# Mutational analysis of a minibinder against a glutaredoxin-related protein

The starting design was a helical minibinder of 90 residues, set with helices 2, 3 and 5 against a glutaredoxin-related protein from Pseudomonadota. All structures were modelled, so every binding outcome is a prediction rather than a measurement.

Target sequence: MSKPVLFFANLCPDTAPFVAELARLEVDYESVEIMSSMANFKRFLTLRDQHPAFEQAKGNGYIGIPALLWADEQVVLDIHQLKDIFG

Starting binder: SKKKEKKALKKAKKILKSGDLEKAAKYIIKNFKKALKNGDSLFGLQLVEATVENASEKDTKKIIKLLKKRGDILLAEFIKTQLEEEKANQ

The predicted pose of the binder on its target:
């Protein structure tokens, strides 16, 4: 089972509470800050263009972060779902 | 839509090379927002790459400032990241 991957940006205000909830739930994950390199940006965009979880973000013109990729292909955008998955 | 994106990239490159940085910033913002809304984020990446490739470093820094002044912080930060990586690869 692959380790969850968190796509985030430090300048995004939703990042801090999302990270705090993952820490509270003791989730071990790989951190991918999408603005720190073009490779990280491209990695996120490849997922975003392909995964149906981003349909609402695309429709509203939002980037779609923080986003947690887990269990190989599941994506969580809603902080309130984390406790149901990992709690 | 691929034909429209190719045409938009061509036009963005032309405006950047002309040195009309206000026009370039406006055009790039417009198309980047379209890329994100249309779910074509890789086109958005192409716009970021084109900016750095078709303007001098001095002009690219001015475009970053113009984007921040207009409130497009996300696009400004991606262009800044691309510029820094291009410099590191020299």
């Amino acid at each position: 089972m692959s380790k969850p991957v968190l796509f985030f940006a430090n300048l995004c205000p939703d990042t801090a509470p999302f990270v705090a909830e993952l820490a509270r739930l003791e989730v071990d994950y790989e951190s991918v800050e999408i603005m720190s390199s073009m490779a990280n940006f491209k990695r996120f965009l490849t997922l975003r263009d392909q995964h149906p979880a981003f349909e609402q973000a695309k429709g509203n013109g939002y980037i779609g972060i923080p986003a947690l990729l887990w269990a190989d292909e599941q994506v969580v955008l809603d902080i309130h779902q984390l406790k149901d998955i990992f709690g | 839509s691929k034909k429209k994106e190719k045409k938009a990239l061509k036009k963005a490159k032309k405006i950047l090379k002309s040195g009309d940085l206000e026009k370039a910033a406006k055009y790039i913002i417009k198309n980047f927002k379209k890329a994100l809304k249309n779910g074509d984020s890789l086109f958005g990446l192409q716009l970021v790459e084109a900016t750095v490739e078709n303007a001098s470093e001095k002009d690219t820094k001015k475009i970053i400032k113009l984007l921040k002044k207009r409130g497009d912080i996300l696009l400004a930060e991606f262009i800044k990241t691309q510029l820094e990586e291009e410099k590191a690869n020299q």

On binder helix 5, Leu74, Phe78, Thr81, Gln82 and Glu85 covered a largely hydrophobic patch formed by target Ile34, Met35, Ser37, Met38, Phe41 and Ile63. Binder Leu45 lay against target Phe41 and Lys42, while binder Leu36 and Ser41 hydrogen-bonded to target Arg48 and Asp49, respectively.

Each candidate was made from, and compared with, the baseline: the best design up to that point. All mutations were in the binder.

## Candidate 1

Lys37Trp, Glu77Lys and Thr81Leu were combined. Lys37 and Glu77 only grazed the target, whereas Thr81 hydrogen-bonded to the backbone of target Met35. The candidate ranked far worse, with no reliable binding pose. Leucine lacks threonine's hydroxyl, which may have contributed.

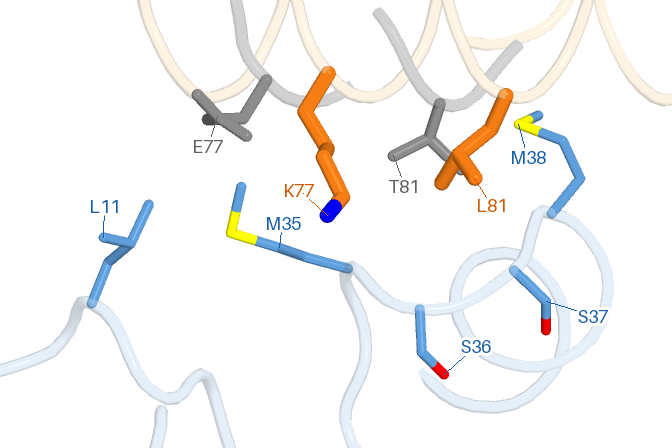
Thr81Leu and Glu77Lys near target Leu11, Met35 and Met38, with old side chains gray, new ones orange and target residues blue. Dashes in these pictures mark polar contacts in a single prediction; the discussion ignores those that don't recur across predictions.

## Candidate 2

Leu36Lys, Phe78Tyr and Thr81Val altered residues contacting target Arg48 and Ile63 and the patch around target Met35. This combination ranked far worse and could not be placed with confidence. Adding polar groups to hydrophobic contacts while removing a bonded hydroxyl was plausibly costly.

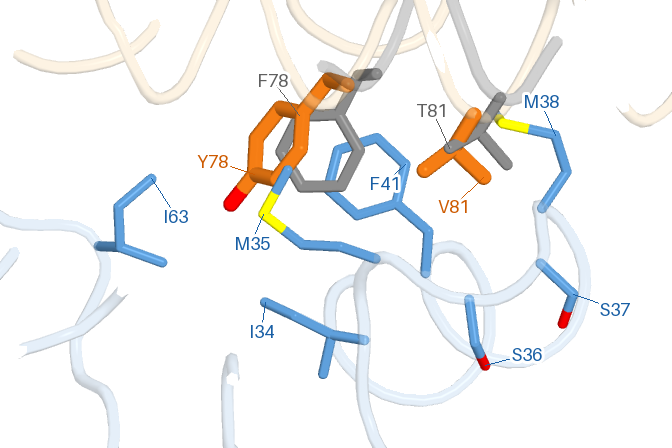
Phe78Tyr and Thr81Val near target Ile34, Met35 and Phe41.

## Candidate 3

Lys37Glu reversed a charge near target Lys58, while Gln82Val and Glu85Leu replaced two neighbors of target Met38. The result ranked far worse, and its pose was uncertain. One possible cost was Glu85's hydrogen bond to the target backbone, which a leucine side chain cannot make.

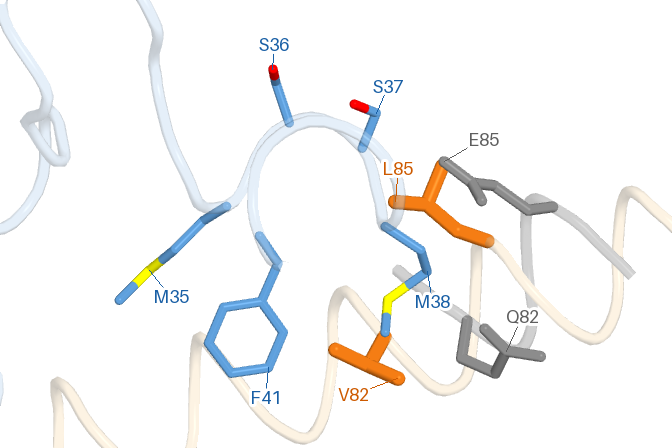
Glu85Leu and Gln82Val near target Ser37 and Met38.

## Candidate 4

Ser41Val, Leu45Tyr and Glu85Ser changed partners of target Asp49, Phe41 and Met38, respectively. Together they ranked far worse, yielding no dependable pose. The missing hydroxyl at 41, added bulk at 45 and shorter reach at 85 could each have mattered.

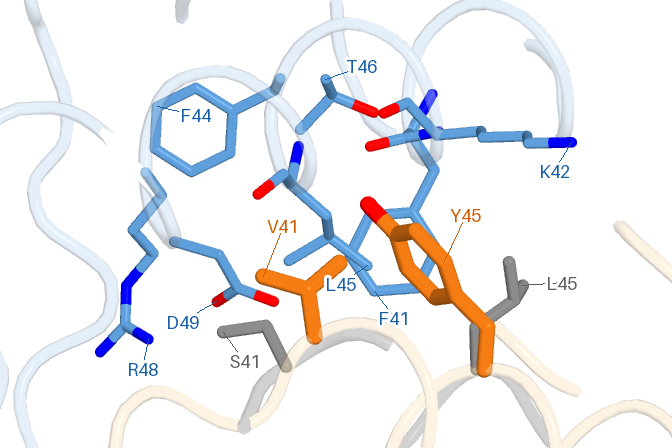
Ser41Val and Leu45Tyr near target Phe41, Lys42 and Asp49.

## Candidate 5

Leu36Ala, Asp40Ser and Glu77Asp shortened three side chains. Leu36 had rested on target Ile63, and the others were peripheral. The candidate ranked far worse. No trustworthy pose emerged, so a loss of hydrophobic contact at 36 remained conjecture.

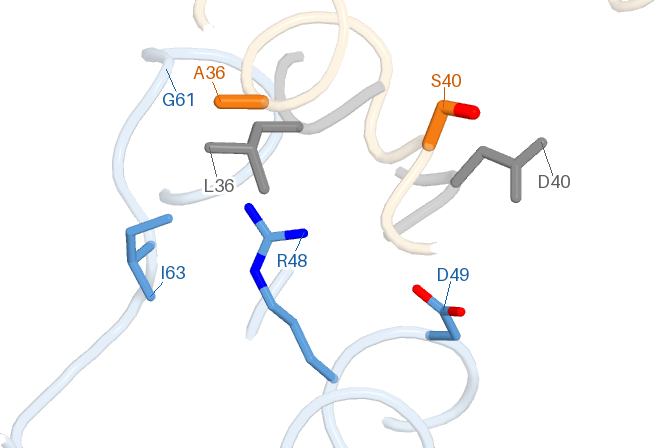
Leu36Ala and Asp40Ser near target Arg48, Asp49 and Ile63.

## Candidate 6

Glu85Asp shortened a residue that touched target Ser37 and hydrogen-bonded to the backbone of target Met38. It ranked worse. Aspartate kept the bond but lost the serine contact. With charge unchanged, glutamate's extra reach probably gave better geometry.

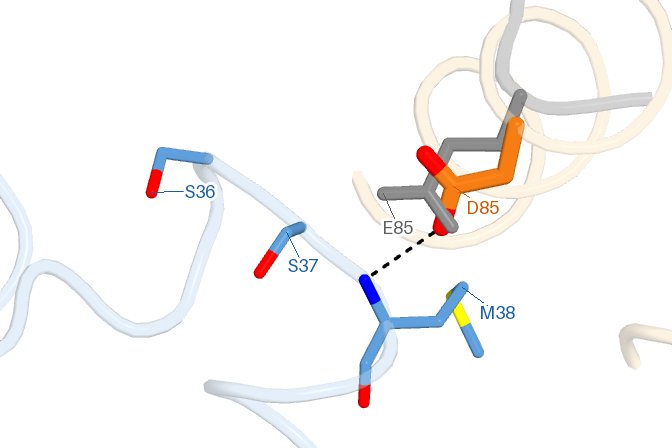
Glu85Asp near target Ser36, Ser37 and Met38.

## Candidate 7

Gly39His added a side chain to a loop skirting target Lys58, and Phe78Met replaced the ring covering target Ile34, Met35 and Phe41. The pair ranked about the same and was not retained. His39 hydrogen-bonded to target Lys58. Met78 kept only target Phe41, which binder Leu45 no longer touched. A polar gain may have offset the hydrophobic losses.

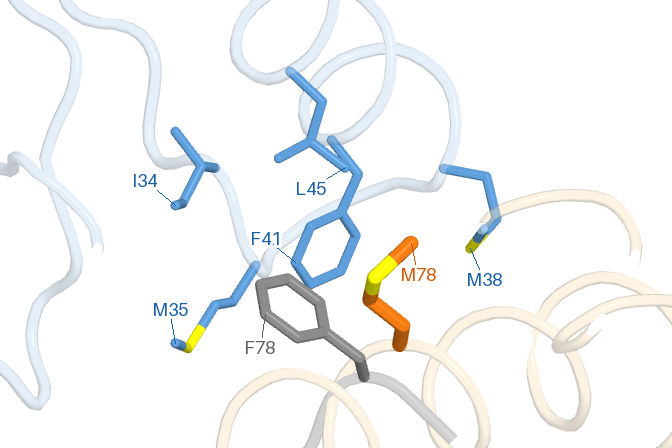
Phe78Met near target Ile34, Met35 and Phe41.

## Candidate 8

Ile63Val, at a position without lasting target contact, accompanied Leu74Phe, where leucine met target Met35 and Ile63. The candidate ranked better and became the baseline. Phe74 kept both contacts and added target Leu11, which binder Glu77 now also engaged. The ring probably covered this hydrophobic surface more fully, although the mutations were not separated.

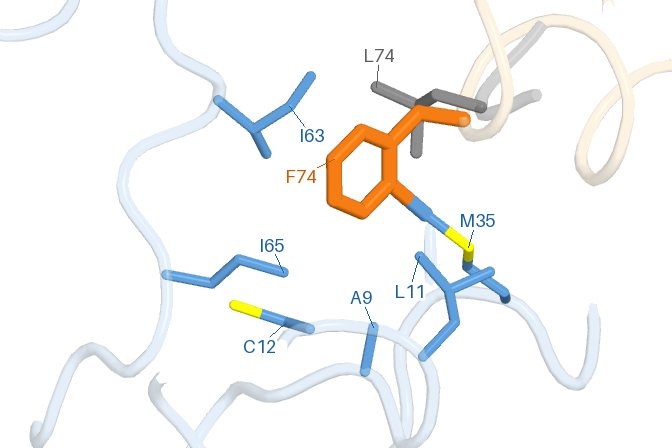
Leu74Phe near target Leu11, Met35 and Ile63.

## Candidate 9

Phe32Trp, Asp40Glu and Glu85Phe changed residues that respectively touched target Phe41, brushed target Asp49 and hydrogen-bonded to target Met38. This set ranked far worse. Trp32 and Glu40 behaved like their predecessors, but Phe85 made no lasting contact, pointing to the lost backbone hydrogen bond as a likely cost.

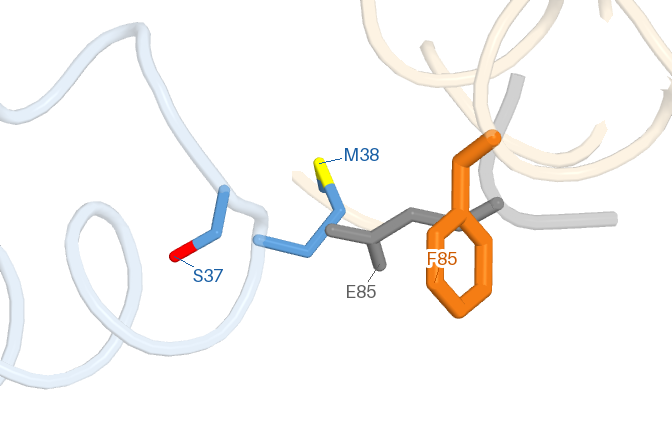
Glu85Phe near target Ser37 and Met38.

## Candidate 10

Leu45Trp enlarged a binder residue lying against target Phe41, Lys42 and Leu45. On its own, it ranked far worse. Tryptophan kept target Lys42 and reached target Met38 but lost the other two partners, suggesting that the indole was too bulky to sit where leucine had.

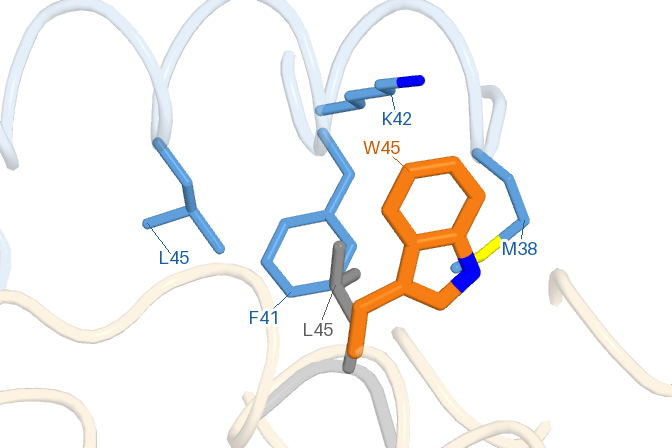
Leu45Trp near target Met38, Phe41, Lys42 and Leu45.

## Candidate 11

Lys37Asp, Leu45Phe and Val48Asn came together. Lys37 had skimmed the target loop around Gly61, binder Leu45 had contacted target Phe41, Lys42 and Leu45, and Val48 had just reached target Met38. The candidate ranked far worse and lacked a convincing pose. Crowding at 45 or an amide beside methionine might have been responsible, as might the charge reversal.

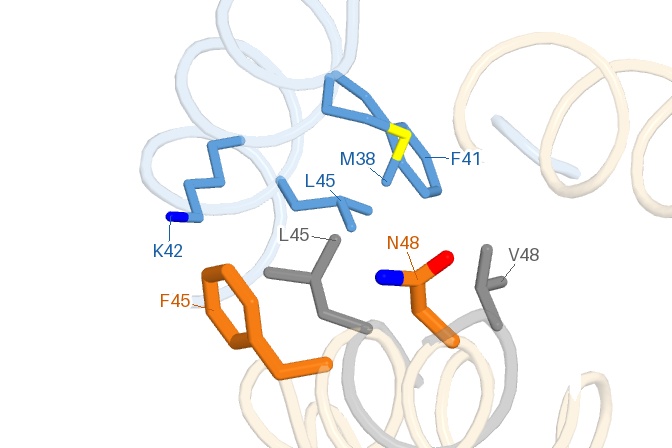
Leu45Phe and Val48Asn near target Met38, Phe41 and Lys42.

## Candidate 12

Asp40Asn neutralized a loop residue in marginal contact with target Asp49. The ranking was essentially unchanged, and the baseline stood. Asparagine remained equally marginal, suggesting that repulsion between the two aspartates had mattered little.

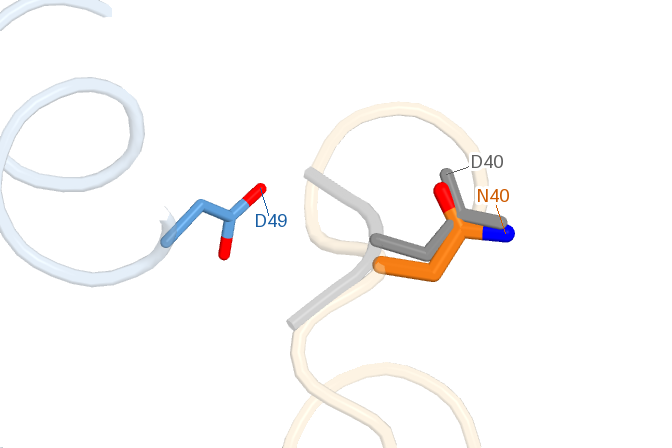
Asp40Asn near target Asp49.

## Candidate 13

Tyr27Phe, Asp40Arg and Glu77Gln were combined. Tyr27 had no persistent target contact, Asp40 grazed target Asp49, and Glu77 lay on target Leu11 and Met35. The combination ranked better and was carried forward.

Contacts at the mutated positions were unchanged and did not explain the gain. Nearby, binder Ser41 gained a hydrogen bond to target Arg48, and binder Leu42 bonded through its backbone to target Asp49. Leu42 also met target Leu45, which binder Leu45 released. Arg40 may have settled this segment, and neutral Gln77 may have better suited its hydrophobic neighbors.

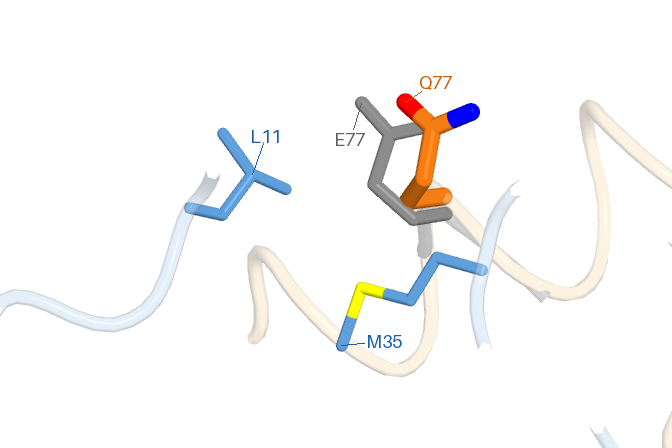
Glu77Gln near target Leu11 and Met35.

## Candidate 14

Ser41Glu, Phe78Val and Glu85Ile replaced the serine bonded to target Arg48 and Asp49, the ring over target Ile34, Met35 and Phe41, and the carboxylate bonded to target Met38. The candidate ranked far worse, with its placement unresolved. Likely liabilities were an acid beside target Asp49, reduced hydrophobic coverage and a missing backbone partner.

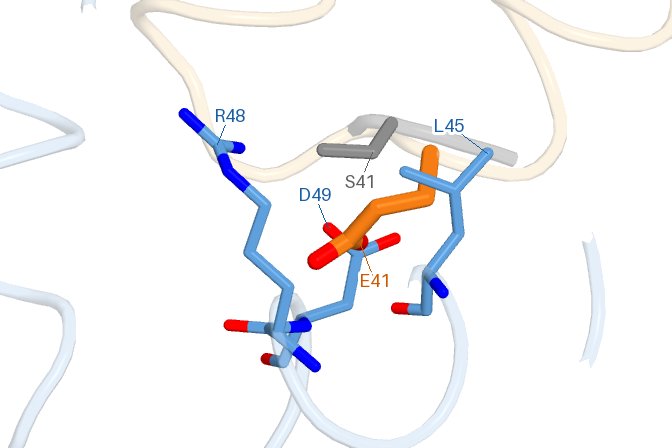
Ser41Glu near target Leu45, Arg48 and Asp49.

## Candidate 15

Gln82Ala trimmed a side chain resting on target Met38. This single mutation ranked better and entered the baseline. Alanine kept the same partner, so the contacts offered no explanation. A small nonpolar group may have accommodated the methionine more easily.

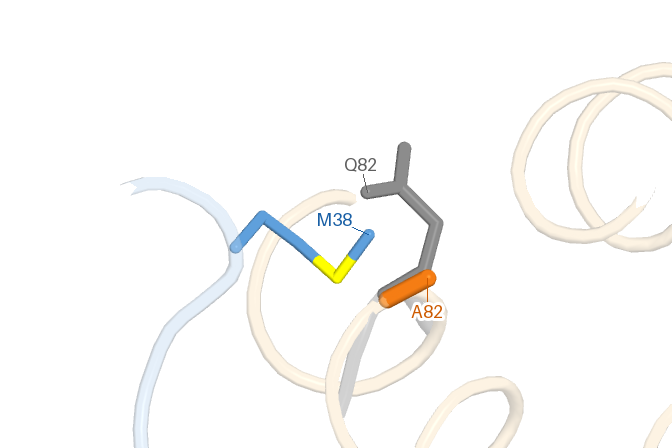
Gln82Ala near target Met38.

## Candidate 16

Lys37Arg changed a residue touching target Gly61, and Thr81Val replaced the threonine bonded to the backbone of target Met35. The pair ranked worse. Val81 still met target Ser37 and Met38 but made no hydrogen bond, Arg37 made only glancing contact, and binder Phe74 lost target Ile63. Because valine resembles threonine in shape, the missing hydroxyl was a plausible cause, though not an isolated one.

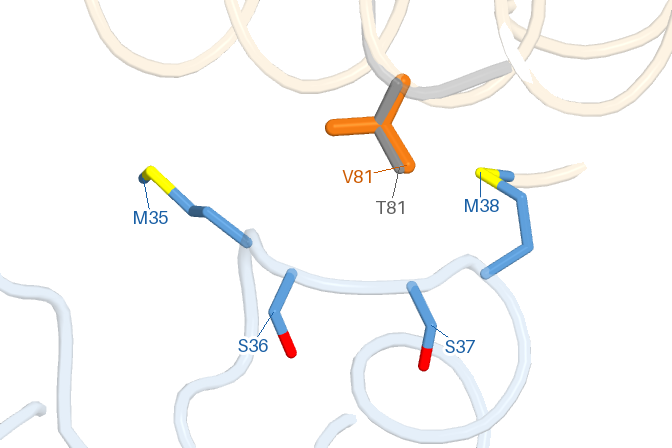
Thr81Val near target Met35, Ser37 and Met38.

## Candidate 17

Phe74Leu replaced the ring then spanning target Leu11, Cys12, Met35 and Ile63, while Ala82Met enlarged a neighbor of target Met38. The result ranked far worse. Leu74 missed target Leu11 and Cys12, and Met82 gained no partner. This was consistent with preferences for a ring at 74 and a small residue at 82.

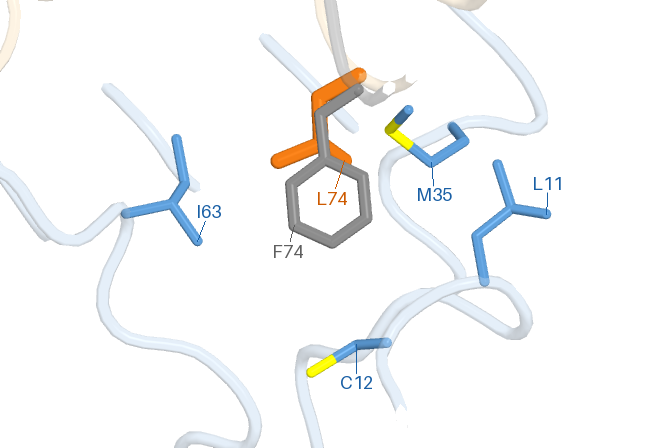
Phe74Leu near target Leu11, Cys12, Met35 and Ile63.

## Candidate 18

Leu45His, Val48Ile and Ile79Val were introduced together. Binder Leu45 had touched target Met38, Phe41 and Lys42, Val48 had scarcely reached target Met38, and Ile79 had no stable target contact. The candidate ranked better and became the baseline.

His45 kept leucine's partners and hydrogen-bonded to the backbone of target Met38, while Ile48 settled against that methionine. These gains apparently outweighed the loss of the bond between binder Ser41 and target Arg48, although no mutation could be credited alone.

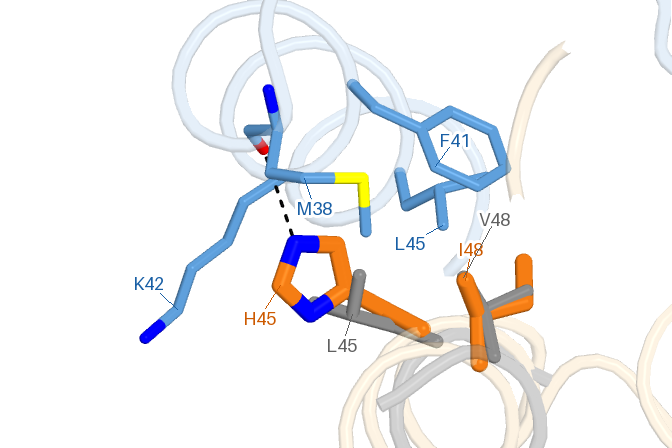
Leu45His and Val48Ile near target Met38, Phe41 and Lys42.

## Candidate 19

Ser41Thr, Phe74Tyr and Ala82Leu enlarged residues contacting target Asp49, the patch around target Leu11, and target Met38, respectively. This candidate ranked far worse. Thr41 kept its hydrogen bonds and added contact with target Arg48, and binder Ile48 reached target Phe41. However, Tyr74 lost target Cys12, binder Leu36 no longer rested against target Arg48, and binder His45 lost both its hydrogen bond and target Lys42. The added bulk may have shifted the interface.

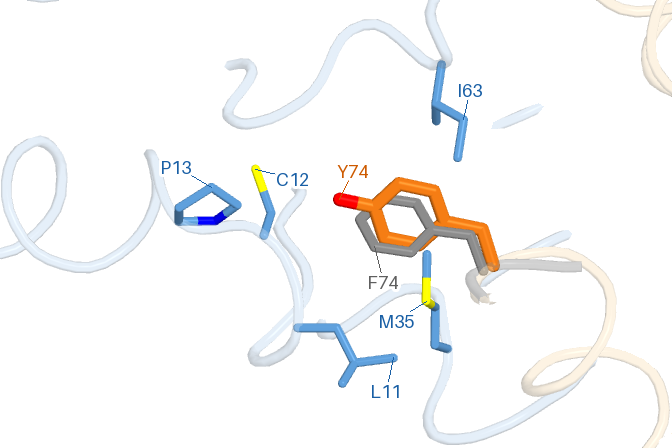
Phe74Tyr near target Leu11, Cys12, Met35 and Ile63.

## Final design

Candidate 18 was the best overall. It ranked far better than the start and had a confidently predicted interface. It carried Tyr27Phe, Asp40Arg, Leu45His, Val48Ile, Ile63Val, Leu74Phe, Glu77Gln, Ile79Val and Gln82Ala.

Final binder: SKKKEKKALKKAKKILKSGDLEKAAKFIIKNFKKALKNGRSLFGHQLIEATVENASEKDTKKVIKLLKKRGDIFLAQFVKTALEEEKANQ

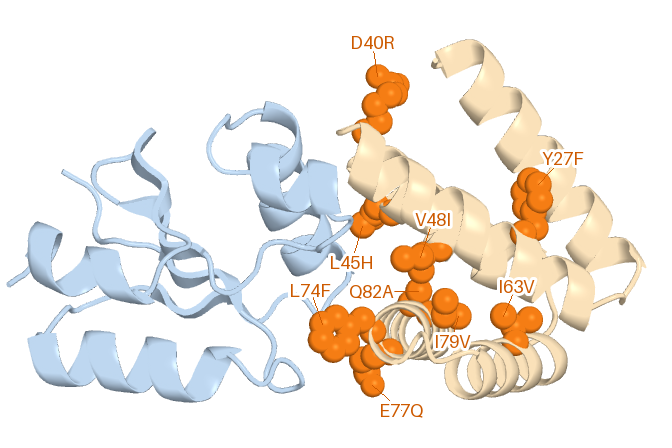
The final complex, with the target pale blue, the binder pale orange and side chains that differ from the start as orange spheres.

## What the predictions favor

The predictions favor hydrophobic coverage of target Leu11, Met35, Met38 and Phe41. Phenylalanines at binder positions 32, 74 and 78 supplied much of it, alongside neutral Gln77. Around target Met38, the preferred design had a small residue at 82 and isoleucine at 48.

They also favor well-placed hydrogen bonds: binder Thr81 to the backbone of target Met35, binder His45 and Glu85 to that of target Met38, and binder Ser41 and the Leu42 backbone to target Asp49. Binder Leu36 held target Arg48.

The clearest things to avoid are tryptophan at 45 and a shorter acid at 85, each tested alone. Evidence from combined mutations also argues against phenylalanine or tyrosine at 45, leucine or tyrosine at 74, bulky residues at 82, and nonpolar replacements at 41, 81 or 85.